The target, segregation and condensation protein B from an unclassified Spirochaetota bacterium, has the sequence: MGEGVSNRTVQLVEALLFLENGPVNIKYLSQVTGEKREFVKEAVALIGERLRRCESSLTVIENEKGDYQLAVIPELYEILGKRYDTRKKLSLSPQALETLAIIAYKQPITRTEIEKIRGVGVGHILRLLLEHEMIRICGKKDVPGKPALYATTKNFLKFFGLLSLRDLPSLSEFERG

The starting design, a 78-residue minibinder, has the sequence: MKENLEYLKELSDDEELKEILEEILETGIDPESPEYKKARKRMMEFASRAVNSEDFYSNGINLIILYAMLLIIASLKR

Structure prediction before any mutation:
């Protein structure tokens, strides 16, 4: 095998880039593959070279954060681009974004608790966020009425480019700064 | 809080965001202040437009939006 990255590692990295919906950071790729970052970078380079050599419709791109993802080559994006831009399906009003933020930082939380914080009704916003799978009902609160508890979803994490809720900026750290 | 707001202002290349952050720094964070409520509304309108923009995933704009969300949550605890 020598010093190079194994074919199994290249296959795993490629599969992860394909299966993930959005950019994937190098720490995650290293963690899942069990490989050092330099070998993950080598694997990504090999995938990109292979795709180019075979004249694939796909390529690997890297953003400013150093995250990788599969993307359609620019030449085809002009033809296909706007048709497949999923971000256009969801538009977050300021009120919806405020409600989403409350849920993200205070989950699990009931509608009544959200409304107490906001000072206004949020039923239509909760329905919108549920329909777009930004939030989910994660249980019922053990109080009279057994109201639904709301939490964010994997789609929320992907929408904001996060791997987990731990990647949200810390509220306590921000207030201290 | 002030130090984080100043840092975010220096990071941003967007003049509108800089103006909004200056307004918040001038008024302070006081949930009952009309001046702060106006600045918060302006920040939320900016964040909403940025989240819906074509370049949302470029130049760290999603991080700026997450910090804007954090600022909103911090103001609601007051």
């Amino acid at each position: 095998m020598g010093e190079g990255v194994s074919n199994r590692t290249v296959q795993l990295v490629e599969a992860l880039l394909f299966l993930e919906n959005g950019p994937v950071n190098i720490k995650y790729l290293s963690q899942v593959t069990g490989e050092k970052r330099e070998f993950v970078k080598e694997a990504v380079a090999l995938i990109g070279e292979r795709l180019r050599r075979c004249e694939s419709s796909l390529t690997v791109i890297e953003n400013e954060k150093g995250d990788y993802q599969l993307a359609v080559i620019p030449e085809l994006y002009e033809i296909l681009g706007k048709r497949y831009d999923t971000r256009k399906k969801l538009s977050l009003s300021p009120q919806a974004l405020e409600t989403l933020a409350i849920i993200a930082y205070k989950q699990p939380i009931t509608r009544t608790e959200i409304e107490k914080i906001r000072g206004v009704g949020v039923g239509h916003i909760l329905r919108l966020l549920l329909e777009h799978e930004m939030i989910r009902i994660c249980g019922k609160k053990d109080v009279p009425g057994k109201p639904a508890l709301y939490a964010t979803t994997k789609n929320f994490l992907k929408f904001f480019g996060l791997l987990s809720l731990r990647d949200l900026p810390s509220l306590s750290e921000f207030e201290r700064g | 809080m002030k130090e984080n707001l100043e840092y975010l202002k220096e990071l941003s290349d967007d003049e509108e965001l800089k103006e909004i952050l200056e307004e918040i720094l001038e008024t302070g964070i006081d949930p009952e202040s009309p001046e702060y409520k106006k600045a918060r509304k302006r920040m939320m309108e900016f964040a909403s437009r940025a989240v819906n923009s074509e370049d949302f995933y470029s130049n760290g704009i999603n991080l700026i939006i997450l910090y804007a969300m954090l600022l909103i949550i911090a103001s609601l605890k007051r």

The site combines a largely nonpolar helical surface (target L97, A101, I102, Y105, F159 and F160) with the loop around S91 and L92 and the C-terminal stretch from P169 onward. The binder meets it mainly through helices 3 and 4 and their connecting loop, while its N-terminus lies near target F174.

All structures and binding outcomes described here come from computation rather than measurement. Mutations are always in the binder, and each mutant is compared with its parent, the best design up to that point.

## K2R+L71F+I73V+R78Q

This mutant outperforms the starting design in silico and becomes the parent. Binder V73 retains the contacts of isoleucine with target A101, I102, Y105 and L171, and F71 replaces leucine against target F174. R2 makes a backbone hydrogen bond to target G177, while position 78 remains outside the interface. The backbone of binder L66 also gains a hydrogen bond to target Y105. This comparison cannot apportion the credit among the mutations.

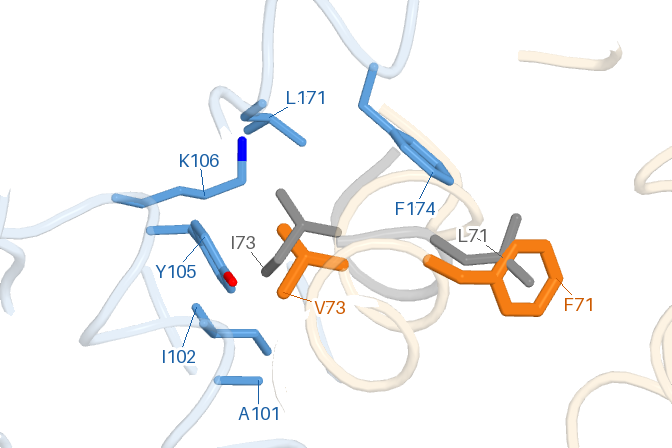
I73V and L71F with target I102, Y105, L171 and F174, showing old side chains in gray, new ones in orange and target residues in blue. Dashes in these pictures mark polar contacts in a single prediction; some don't hold up in repeat predictions, and the text doesn't count them.

## F56Y

F56Y is predicted to bind worse than the parent. Phenylalanine in this connecting loop rests against target R87, F159 and F160, whereas tyrosine finds no stable partner. The added hydroxyl may be poorly accommodated beside the target's aromatic rings.

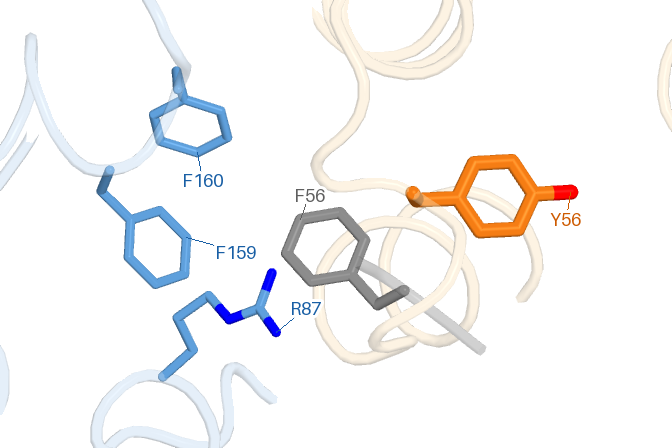
F56Y with target R87, F159 and F160.

## M1R

M1R scores below the parent. Arginine keeps the backbone hydrogen bond to target G177 but loses the one to E175, along with methionine's packing against F174. A charged side chain is probably a poorer partner for that ring.

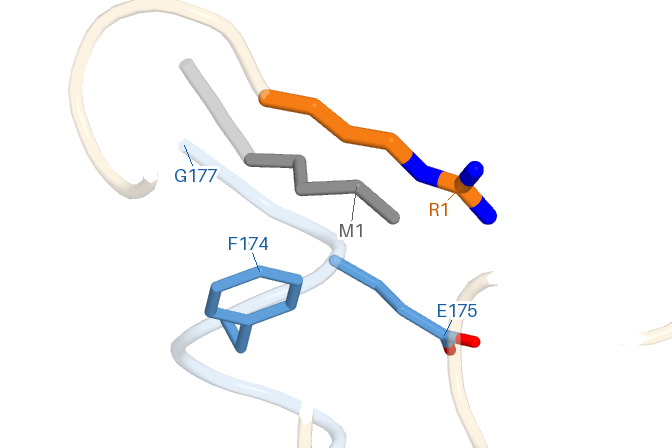
M1R with target F174, E175 and G177.

## S48G+N52W

Predicted affinity is far lower for S48G+N52W, and no reliable bound arrangement emerges. In the parent, both helix 3 residues hydrogen-bond to the backbone of target L92, with S48 also touching P94 and N52 touching S91. Glycine removes a polar anchor and tryptophan adds considerable bulk, so either could be responsible.

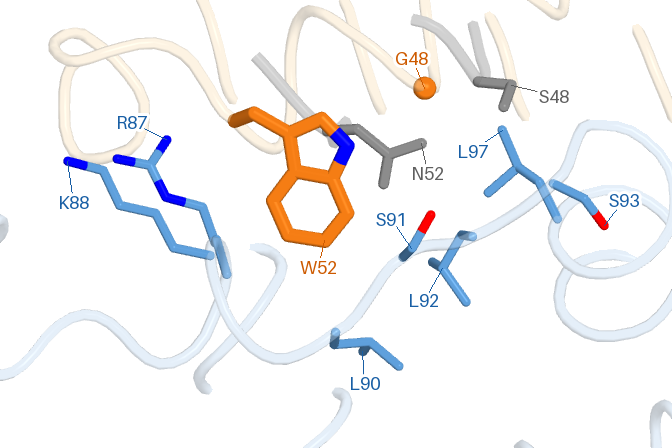
S48G and N52W with target L90, S91, L92, S93 and L97.

## M1Y+M69W

This mutant underperforms by a wide margin in silico and cannot be placed confidently on the target. The parent's M1 lies against target F174, and its M69, on helix 4, against L97, A101 and F160. Tryptophan may crowd the latter site, although its effect cannot be separated from that of M1Y.

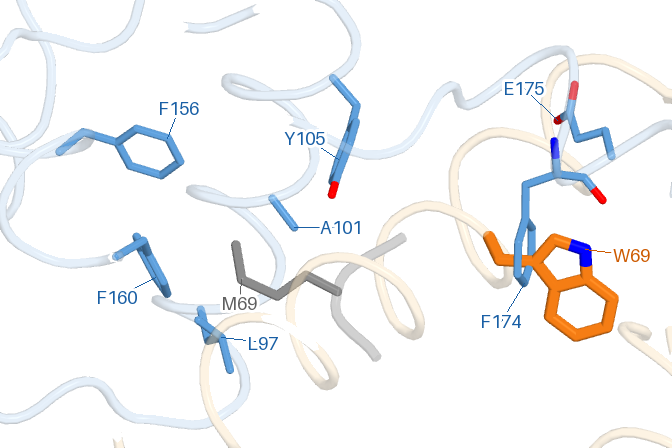
M69W, overlaid on the parent's pose, with target L97, A101, Y105, F156 and F160.

## V73I

Restoring isoleucine with V73I gives a lower predicted affinity. The residue still meets target A101, I102 and L171 but loses Y105, and the hydrogen bond from binder L66 to Y105 disappears too. This isolated reversal suggests that valine contributed to the earlier gain, perhaps by letting helix 4 sit more snugly.

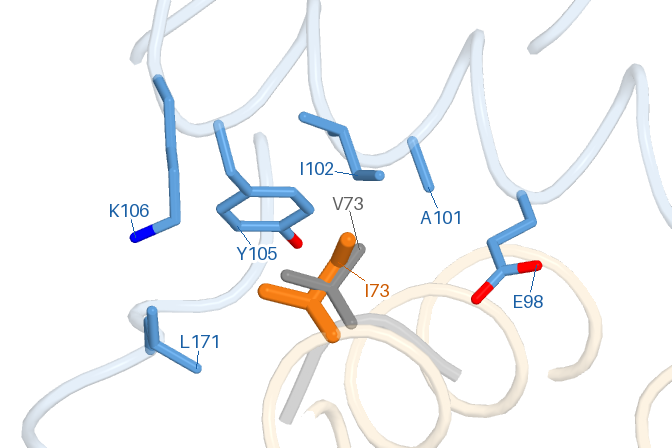
V73I with target A101, I102, Y105 and L171.

## S48L

S48L scores below the parent. Leucine reaches target L92, P94 and L97 but cannot make serine's hydrogen bond to the L92 backbone, and binder V51 loses contact with L97. The added nonpolar packing apparently does not compensate.

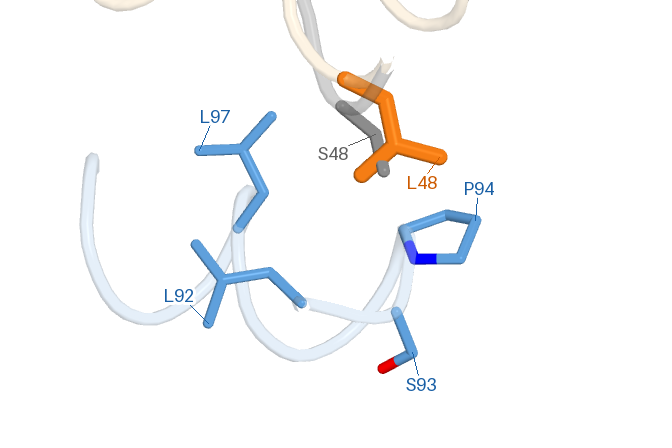
S48L with target L92, S93, P94 and L97.

## R40N

R40N is predicted to bind worse. Arginine on helix 3 forms a salt bridge with target E98, while the shorter, neutral asparagine makes no lasting contact. Losing the charge pair is the likely cost.

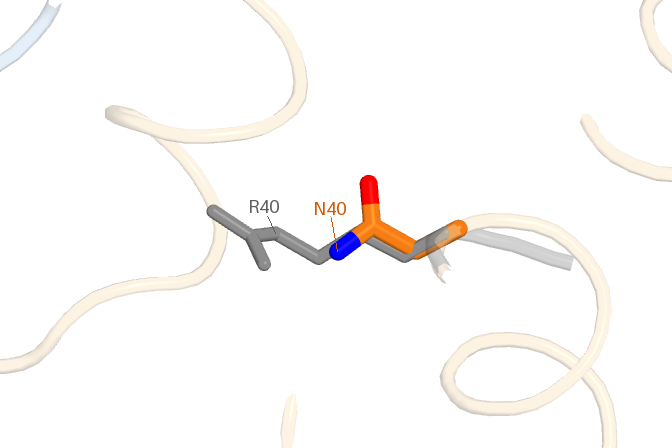
R40N, with the parent overlaid on the mutant's pose and no target residue near enough to draw.

## M69L

M69L is predicted to bind better and is carried forward. Leucine keeps target L97 and A101 while giving up F160. Elsewhere, binder V51, L66 and V73 pick up target L92, L168 and K106, respectively, although other contacts lapse, including binder F56 with target F159. The shorter, branched side chain may help the neighbouring residues settle onto the target.

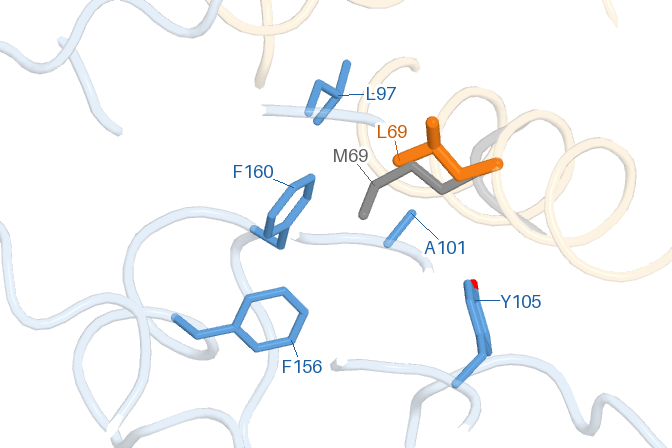
M69L with target L97, A101, Y105, F156 and F160.

## V73W

With V73W, predicted affinity falls sharply and the model finds no dependable complex. Valine sits among target A101, I102, Y105 and K106. Since even isoleucine is disfavoured here, the indole ring is probably much too large.

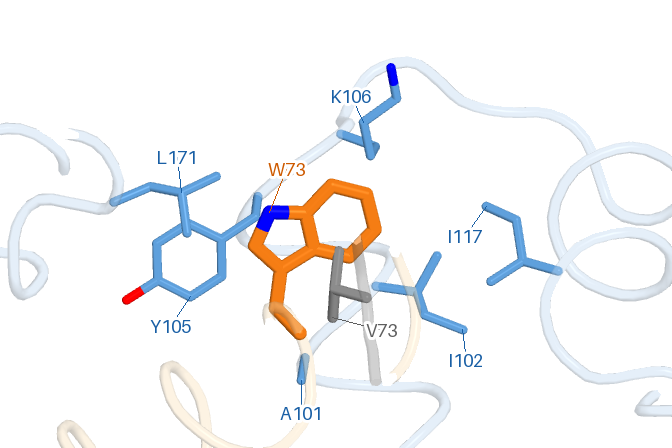
V73W with target A101, I102, Y105, K106, I117 and L171.

## S12T+Y57D+F71L+L76I

This combination scores far below the parent. Binder Y57 hydrogen-bonds to the backbone of target K158 and F159 and lies against F159 and G161, and aspartate preserves none of this. L71 only grazes target F174, and I76 keeps target I117 but loses I102. Position 12 stays outside the interface. With several contacts weakened together, no single mutation can be blamed.

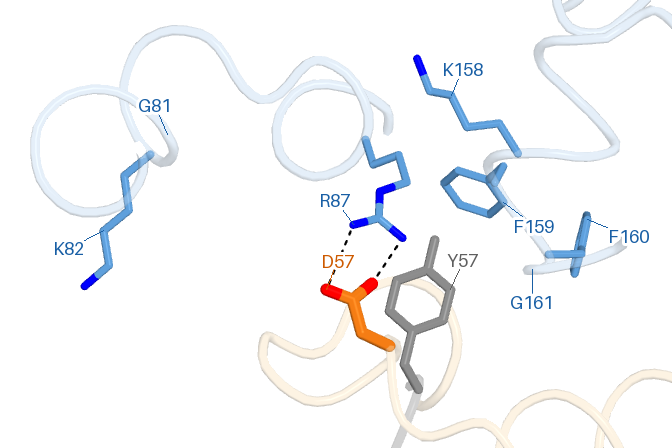
Y57D with target K158, F159, F160 and G161.

## L76N

L76N is predicted to bind much worse. Leucine, just beyond helix 4, covers target I102 and I117. Asparagine retains I117 and gains a hydrogen bond to target E98 but loses I102, suggesting that this patch needs nonpolar coverage more than a polar partner.

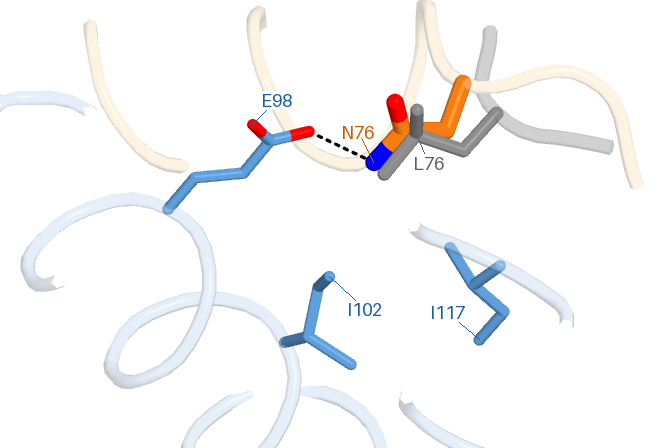
L76N with target E98, I102 and I117.

## F56R

F56R greatly underperforms the parent in silico. Arginine touches target F159 in place of phenylalanine's contact with F160, and neighbouring binder Y57 loses target G161. New contacts at the binder's N-terminus do not rescue it. A charged group seems ill suited to this aromatic patch.

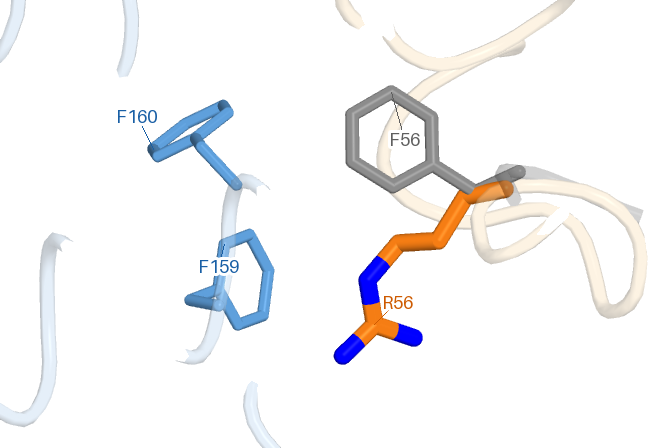
F56R with target F159 and F160.

## E45D+Y57D

Predicted affinity is lower for E45D+Y57D. Position 45 only brushes target P94 with either side chain, whereas D57 loses tyrosine's backbone hydrogen bonds and scarcely reaches target F159. Y57D is therefore the likelier cause, though it is not tested alone.

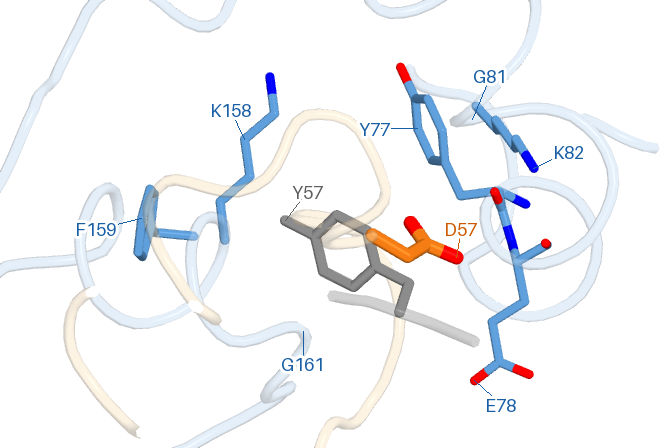
Y57D with target K158, F159 and G161.

## L63M+L70A

L63M+L70A scores above the parent and replaces it. On helix 4, L63 hardly reaches target L162, while methionine rests on P169. A70 keeps target Y105 and F174 but gives up leucine's contacts with P169, S170 and L171. Meanwhile, binder Y67 gains target F174 and V73 regains target L171. Trimming position 70 may make room for these neighbours, but the two mutations cannot be credited separately.

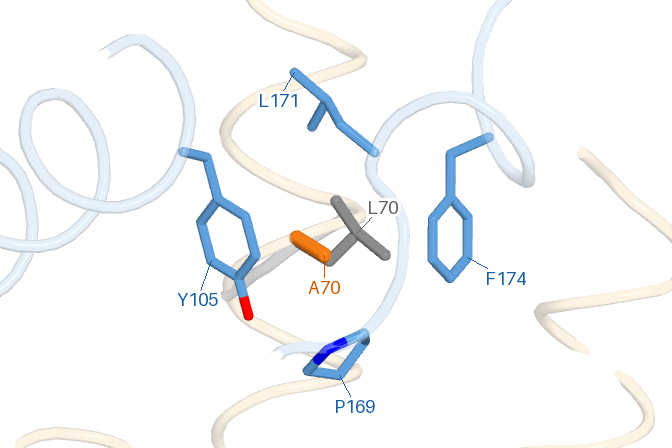
L70A, with the parent overlaid on the mutant's pose, beside target Y105, P169, L171 and F174.

## V51I+F56H+N59D+V73I

This mutant is predicted to bind far worse. Binder I51 shifts from target L92 and L97 to F159 and F160, H56 loses F160, and I73 loses target K106. Position 59 makes no lasting contact in either form. The unchanged binder Y57 also loses its hold on target F159 and G161, suggesting a displaced connecting loop, although the responsible mutation is unresolved.

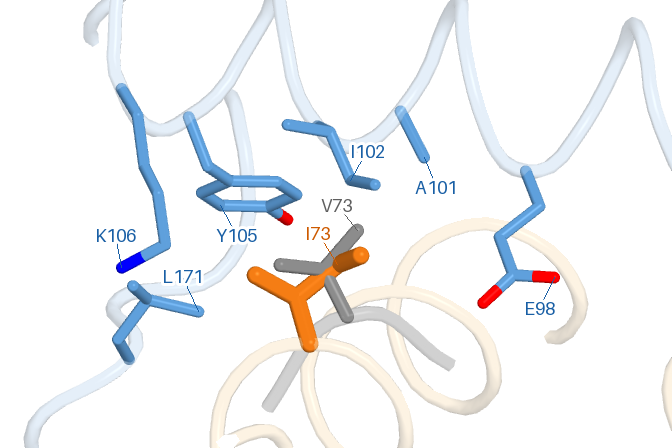
V73I with target A101, I102, Y105, K106 and L171.

## F56Y in the later background

F56Y scores far below the current parent. Tyrosine loses the contact with target F160, and the hydrogen bonds from binder Y57 and N62 to the backbone of target F159 and F160 disappear. Phenylalanine may thus help to position its neighbours.

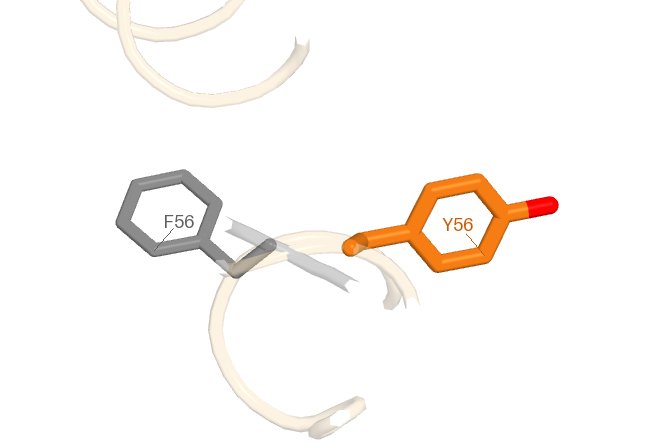
F56Y, with the parent overlaid on the mutant's pose and no target residue near enough to draw.

## The resulting design

The best design carries K2R+L63M+M69L+L70A+L71F+I73V+R78Q. It far outperforms the starting design in silico, and its interface is predicted with confidence.

Its sequence is: MRENLEYLKELSDDEELKEILEEILETGIDPESPEYKKARKRMMEFASRAVNSEDFYSNGINMIILYALAFIVASLKQ

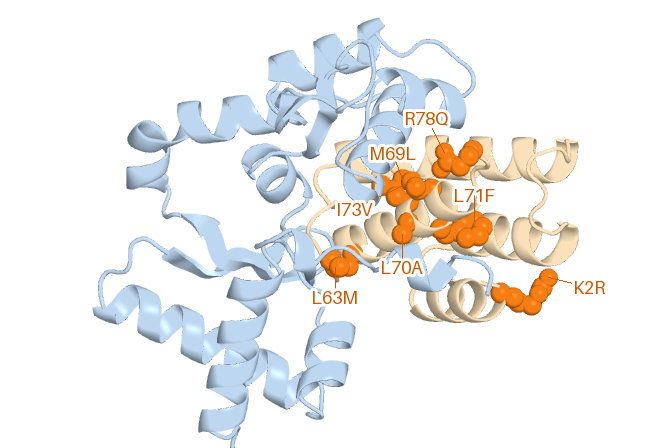
The final complex, with the target in pale blue, the binder in pale orange and side chains that differ from the start as orange spheres.

The predictions favor a nonpolar helix 4 with modestly sized side chains facing target L97, A101, I102 and Y105: leucine at binder position 69, valine at 73 and leucine just beyond at 76. Toward the target's C-terminus, they favor M63 paired with a small A70, while L66 covers target F160 to P169 and M1, Y67 and F71 gather around target F174.

In the connecting loop, the models prefer phenylalanine at 56 against target F160 and support keeping Y57, which joins N62 in hydrogen-bonding to the target backbone. On helix 3, they favor the small polar S48 and N52 for the backbone of target L92. Arginine is also preferred to asparagine at 40, although its salt bridge with target E98 is not among the final contacts.

The predictions argue against extra bulk at 73 and possibly 69, polar or charged replacements at 1, 56 and 76, and trading the hydrogen bond at 48 for more nonpolar surface.